The target is a DUF2470 domain-containing protein from Aspergillus. Its site is a mostly helical surface that mixes aromatic, aliphatic and charged side chains, and the binder is a helical miniprotein of 63 residues.

Target sequence: MASADTDASRKAFIITHMNNDHARSLSLYLRAFCGLSERASQSPKLEDLRLTDLVISAQGSRYTIPFDPPLQSYAETRARVVAMHKDALEKLDLSDFKLTKYSPPKGGEWIGFTLCLVVLVGYARRGNFEPGSLVYDTLGLDKYPGFVSWSCKWQPWLWGVLAAAHGFEAVVLLGYMRLRKYGVKAFSGLWWTWMVLGFVEGFPAWKRVDGMVRKAEEETKAKSG

Starting binder: EEEEEEAELMQELQRFMEERRAQSDDGDDDVSDKLWEAAEKLLDIFLENGDDDGAKELLAYLA

Modelled complex:
């Protein structure tokens, strides 16, 4: 009587609590342990809790996630689901820290940003070094024929190499390794702000994200004591 | 002594529930963990004493 009533009451509480307060954990379990995409794992619901497994539904489908090892009692559930949350984050290469704002270049980083912008725009087409173009006429390039000749000769290499390097840094190092890891939703306004301006800026953008993360981790540690 | 502990846990649970409800997004994980811990301790007390009404109130309160 007491053991069965206790188990039923604990299951009811845990199911209610997980659905109310830990829906993100349920989504992470589906993604990490069932291979679901981020979209397919949305709106999760814990349907059942057993000593051997969790039953979670999402988007009209049900999934069973085993406990390994199984629980010996439902009192162990809290510790196990916390460990599973951490395991899921590690498996997906995600962080509990969420990047919620854009941080623009600081101090001298603006010089690098501006230089890269000038090169990306100015060297975007060979026509910018011909009479009649906005760049040529505005900058008075008729006075610098050697620079014009050199720029036309090397334009594909200068622009191409810069664009390729910054493209890699923006897509892989900033977008995939940092924005995705820190919870920035792809194609959101924040995501576009980071990606576009980070493409122009190059490596300092993703370095600045690392600094923001480190600062946030230090503040959390100090607050926890 | 057990009644005093139960009253303290209920007061803490109510405090954590109000803090959770004041939060609009994913809340502080620390508050959610403390809520879970307090609720489980209180549930243990109700079930050990055979207080089905207390357990039912707890579950309704958590909904």
């Amino acid at each position: 009587m007491a053991s069965a009533d206790t188990d039923a009451s604990r299951k009811a509480f845990i199911i209610t609590h997980m659905n109310n307060d830990h829906a993100r954990s349920l989504s992470l379990y589906l993604r990490a342990f069932c291979g679901l995409s981020e979209r397919a794992s949305q709106s999760p619901k814990l349907e059942d809790l057993r000593l051997t497994d969790l039953v979670i539904s999402a988007q009209g489908s049900r999934y069973t996630i085993p406990f390994d090892p199984p629980l010996q009692s439902y009192a162990e559930t809290r510790a196990r689901v916390v460990a599973m949350h951490k395991d899921a984050l590690e498996k997906l290469d995600l962080s509990d820290f969420k990047l919620t704002k854009y941080s623009p270049p600081k101090g001298g980083e603006w010089i690098g940003f501006t230089l890269c912008l000038v090169v990306l725009v100015g060297y975007a087409r060979r026509g910018n070094f011909e009479p009649g173009s906005l760049v040529y006429d505005t900058l008075g390039l008729d006075k610098y024929p050697g620079f014009v000749s050199w720029s036309c000769k090397w334009q594909p290499w200068l622009w191409g190499v810069l664009a390729a390097a910054h493209g890699f840094e923006a897509v892989v190092l900033l977008g995939y390794m940092r924005l995705r890891k820190y919870g920035v939703k792809a194609f959101s306004g924040l995501w576009w702000t980071w990606m576009v301006l980070g493409f122009v800026e190059g490596f300092p953008a993703w370095k600045r994200v690392d600094g923001m993360v480190r600062k946030a981790e230090e503040e959390t540690k100090a607050k926890s004591g | 002594e057990e009644e005093e502990e139960e009253a303290e846990l209920m007061q803490e649970l109510q405090r954590f529930m109000e803090e959770r409800r004041a939060q609009s997004d994913d809340g502080d994980d620390d508050v959610s963990d403390k809520l879970w811990e307090a609720a489980e301790k209180l549930l243990d007390i109700f079930l050990e004493n055979g207080d089905d009404d207390g357990a039912k109130e707890l579950l309704a309160y958590l909904a």

All structures and changes in binding described here are computed, not measured. Target residues are labelled as such, and all others belong to the binder. At the start, W36 in helix 2 nestles among target F13, I14, H17, M18, H22, R78 and V81, while R20 and D44 form salt bridges with target D21 and R10, respectively.

The first candidate, G27P+L58F, alters a loop residue and a helix 3 residue, neither in steady contact with the target. When the pair is introduced, the predicted complex is tighter, and this becomes the current lead. P27 grazes target N20 and D21, F58 makes no lasting contact, and E40 gains a salt bridge with target R10. Proline may stiffen the loop, but neither mutation is tested alone.

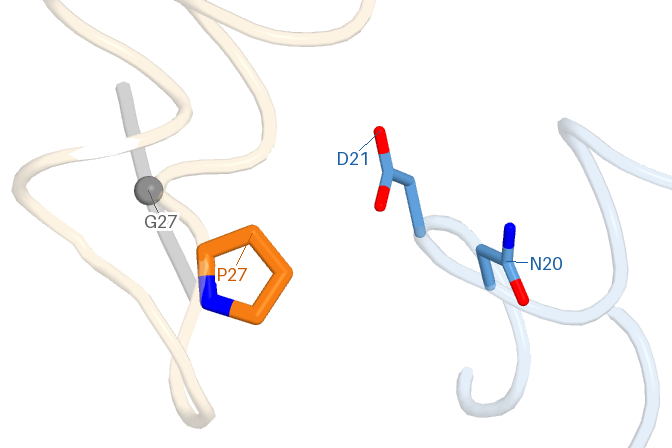
G27P beside target N20 and D21, with the old side chain gray, the new one orange and target residues blue. Throughout, dashed lines are the polar contacts of just the one model drawn; only those that persist from model to model count as bonds in the text.

L43F+D44V replaces two helix 2 residues that meet target R10, one by packing and one by a salt bridge. Predicted binding deteriorates sharply, and the pair is dropped. The binder cannot be placed reliably; added bulk and the loss of a complementary charge are both plausible causes.

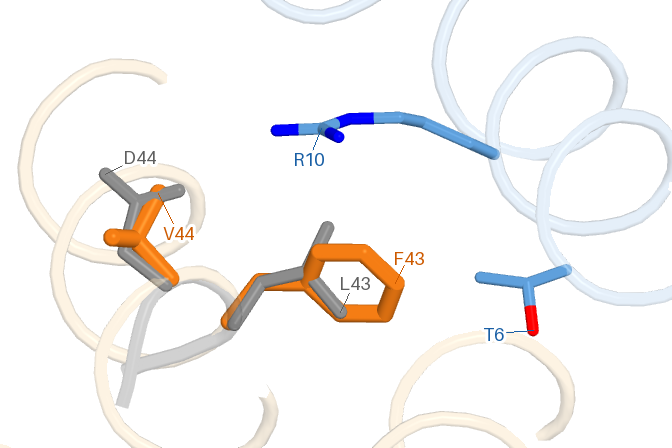
L43F+D44V laid onto the earlier design's pose, with target T6 and R10.

L35I+A39G changes two helix 2 residues: L35 brushes target H17, and A39 has no steady contact. Versus the current lead, this candidate is predicted to bind better, and both mutations are kept. The binder shifts, with I35 resting against target H17, G39 lightly touching target F13, and L43 and L47 reaching target S9. A hydrogen bond from S32 to target D21 and a salt bridge from K56 to target D5 are lost, so closer seating of the helix may outweigh them.

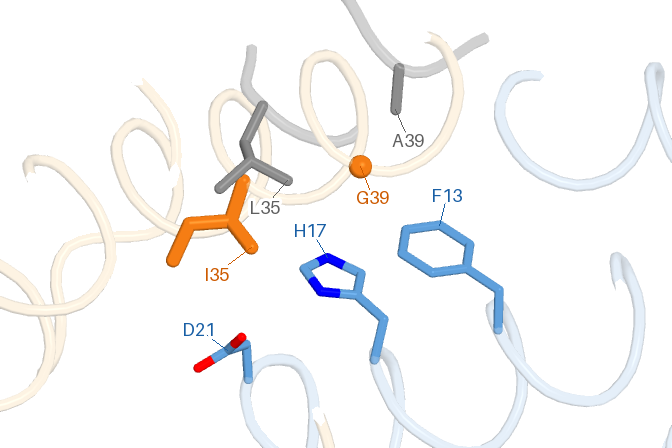
L35I+A39G with target F13, H17 and D21.

E37Y+L59F puts aromatic rings in place of E37, which grazes target R78, and L59, which lies in helix 3 against target S9, A12 and F13. This variant is expected to bind far worse and is set aside. Its placement is uncertain, though a rigid ring may not fit the space leucine fills.

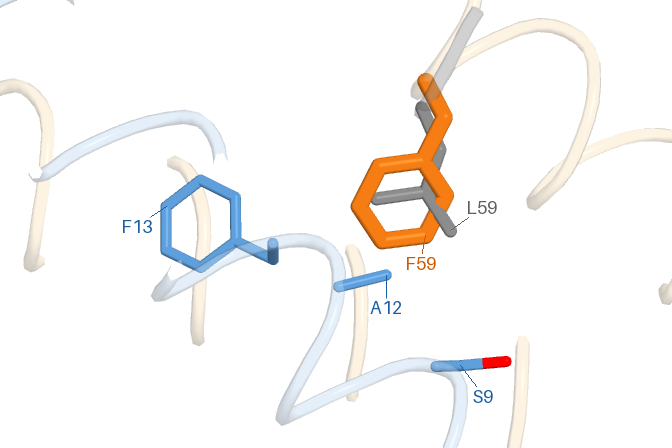
L59F with target S9, A12 and F13.

R20K+I35L alters the helix 1 arginine paired with target D21 and the isoleucine against target H17. The predicted consequence is weakened binding, so the current lead stands. K20 only skims target D21, without the salt bridge, and L35 touches target H17 and D21 lightly. Arginine's reach and isoleucine's branching near the backbone may both matter.

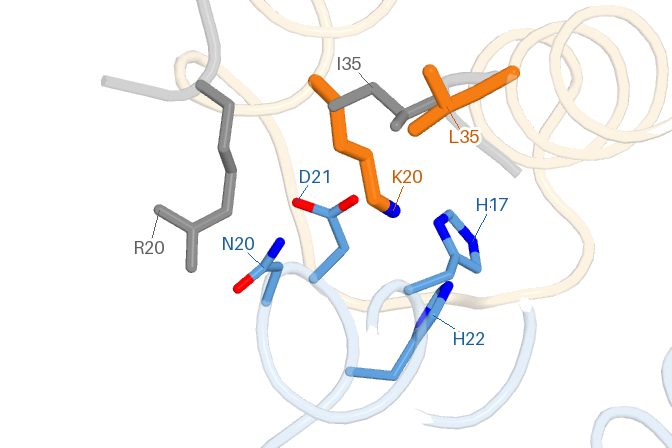
R20K+I35L with target H17, N20, D21 and H22.

S32A removes the hydroxyl from a helix 2 residue whose backbone hydrogen-bonds to target H17. When it is introduced, the modelled complex is tighter, and the mutation is carried forward. The backbone bond persists, and the contacts do not explain the gain. Alanine's preference for helices may contribute.

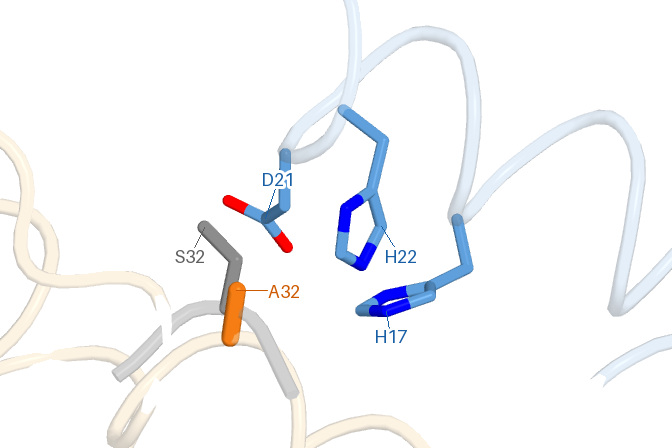
S32A with target H17, D21 and H22.

V31L+E37L changes V31, which has no steady target contact, and E37, at the fringe of target R78. Computed binding improves, and the candidate becomes the current lead. L31 stays off the interface, while L37 lies against target R78, probably along the arginine's aliphatic stem. Either leucine could also stabilize helix 2, so the credit cannot be divided.

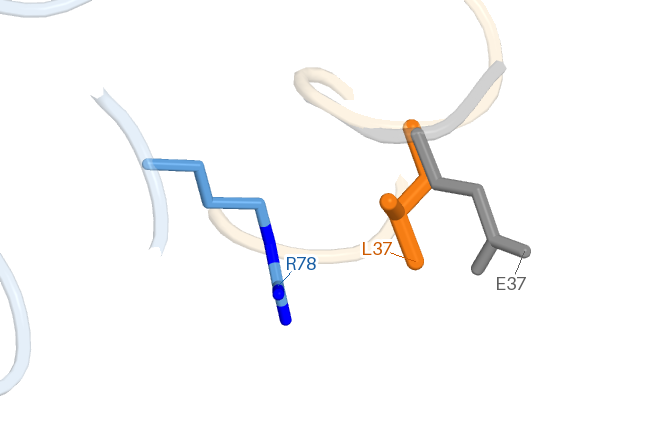
E37L with target R78.

A32H+L37Q replaces the alanine whose backbone bonds to target H17 and the leucine against target R78. Versus the current lead, it is predicted to bind far worse and is discarded. H32 keeps the backbone bond and adds packing and a hydrogen bond with target D21, whereas Q37 nearly loses target R78. Crowding at position 32 or looser packing at 37 may outweigh the added contacts.

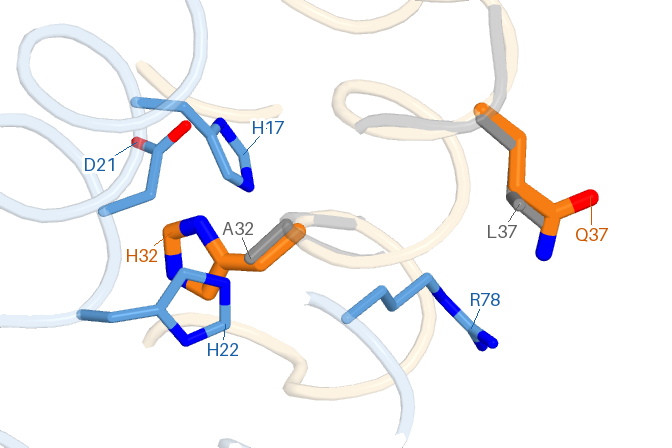
A32H+L37Q with target H17, D21, H22 and R78.

A32E changes only that alanine beside target H17. This variant is expected to bind much worse, and A32 stays. Glutamate retains the backbone bond but presses against target D21, suggesting repulsion between like charges. Together with the serine and histidine results, this points to a position suited to a small, nonpolar side chain.

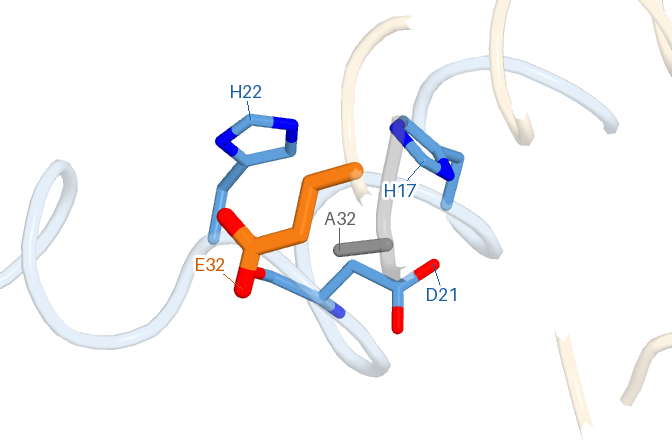
A32E with target H17, D21 and H22.

D33P+L43M alters two helix 2 residues: D33 forms a salt bridge with target R78, and L43 sits against target S9, R10 and F13. The modelled consequence is weakened binding, and neither is kept. P33 loses the salt bridge and may distort the helix. M43 only brushes target S9 and F13, while F58 gains contact with target F13 and L59 leaves target S9.

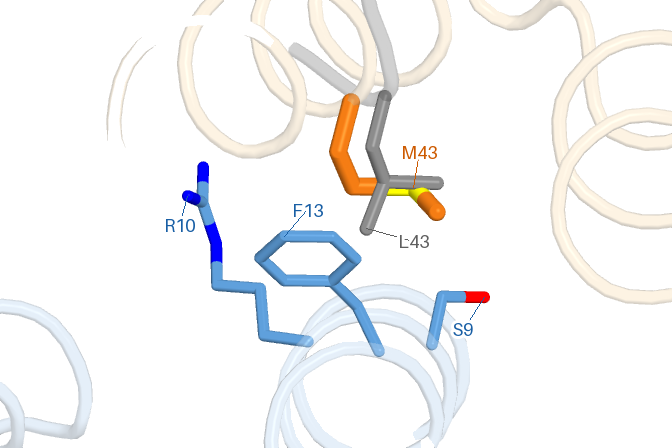
L43M with target S9, R10 and F13.

E40K+L43M pairs the same methionine with a charge reversal at E40, which rests on target F13. When these are introduced, the predicted complex is about as tight as before, and the current lead is retained. K40 grazes target F13, and the changes around M43 recur. This suggests that D33P caused the previous loss, unless lysine offsets a cost of methionine here.

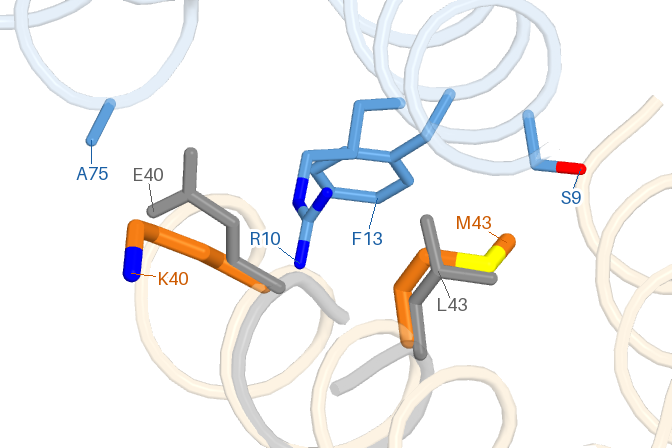
E40K+L43M with target S9, R10, F13 and A75.

E40S+L43F revisits the same two neighbours of target F13. Predicted binding deteriorates, and the pair is dropped. Both new residues contact target F13, and F43 keeps target S9 but not target R10. F58 moves onto target F13 as W36 loses it, and L59 leaves target S9. The larger ring may disturb the packing, although serine's share is unknown.

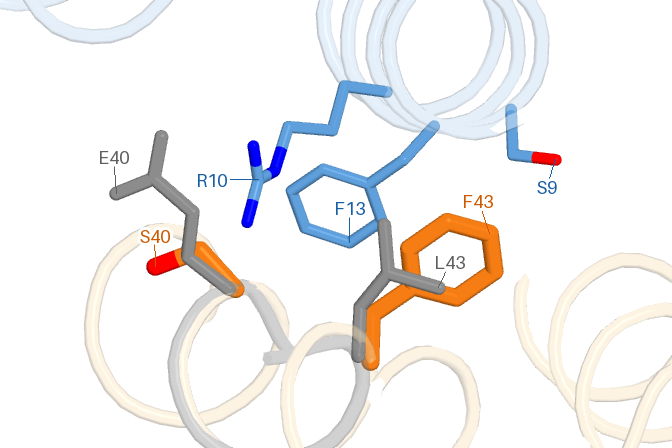
E40S+L43F with target S9, R10 and F13.

D29R reverses a charge near the start of helix 2, where aspartate has no steady target contact. Versus the current lead, it is predicted to bind better and is adopted. R29 forms a salt bridge with target D96, hydrogen-bonds to target S25 and H85, and lies against that histidine; A32 also gains contact with target H22. The long, positive side chain appears to reach a patch that aspartate cannot use.

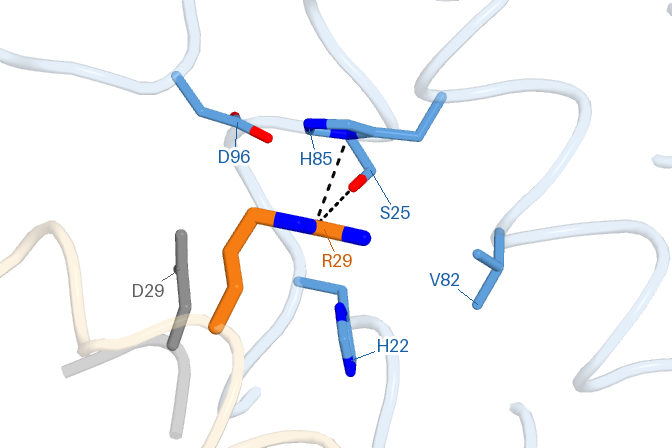
D29R with target H22, S25, V82, H85 and D96.

I35L+F58T changes the isoleucine against target H17 and a helix 3 phenylalanine without steady target contact. This variant is expected to bind worse and is not kept. L35 only skims target F13, H17 and D21, and T58 stays off the interface. Every comparison at position 35 favors the isoleucine design, but none isolates it, and threonine might also weaken helix 3.

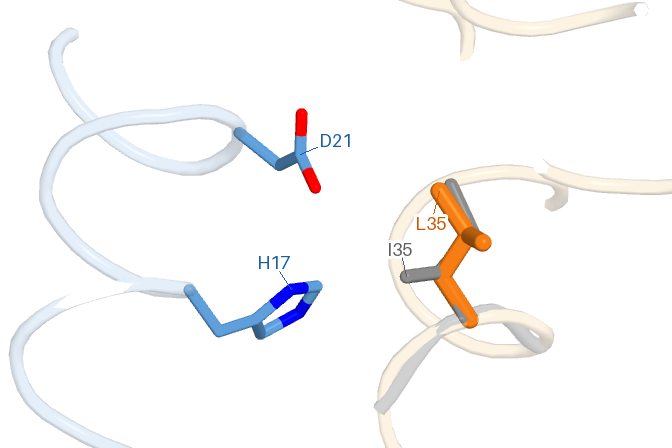
I35L with target H17 and D21.

L37M+K41A replaces the leucine against target R78 and a helix 2 lysine with no lasting target contact. The computed consequence is greatly weakened binding, and the current lead stands. No dependable bound arrangement emerges, so contacts cannot explain the loss or assign it to either mutation.

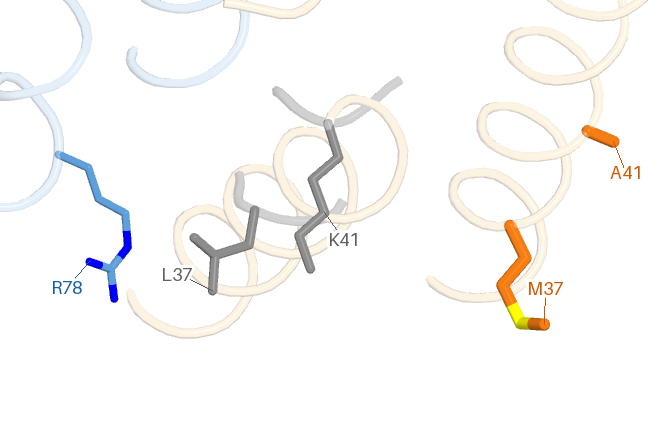
L37M+K41A laid onto the earlier design's pose, with target R78.

The best design overall carries G27P+D29R+V31L+S32A+L35I+E37L+A39G+L58F. It is predicted to bind far better than the starting binder, with a confidently modelled interface.

Final binder: EEEEEEAELMQELQRFMEERRAQSDDPDRDLADKIWLAGEKLLDIFLENGDDDGAKEFLAYLA

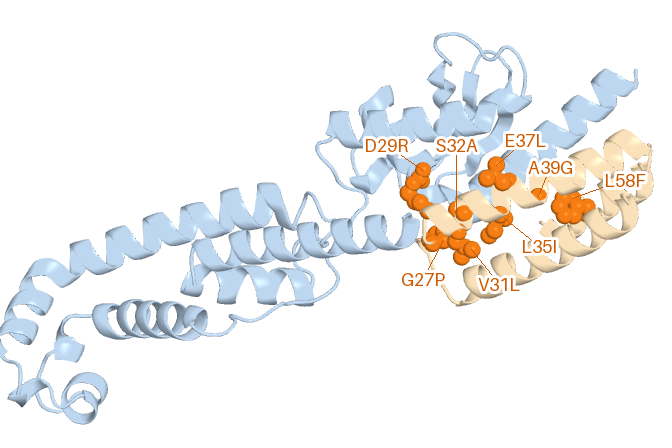
The final complex, with the target pale blue, the binder pale orange and side chains that differ from the start as orange spheres.

Against this target, the predictions favor a nonpolar face centred on W36, which is never varied and sits amid target F13, H17, M18, H22 and their neighbours. Around it they favor small residues at 32 and 39, isoleucine at 35 against target H17, and leucine at 37 against target R78. Leucines at 43, 47, 59 and 62 cover the surface around target S9 and F13. Complementary charges line the rim: R20 with target D21, R29 with target D96, D33 with target R78, and D44 with target R10.

A32 and R29 have the clearest support, since each is tested alone; the other preferences rest on paired mutations or modelled contacts. The predictions argue against bulk or negative charge at 32, aromatic rings at 43 or 59, proline at 33, and giving up the salt bridges at the rim.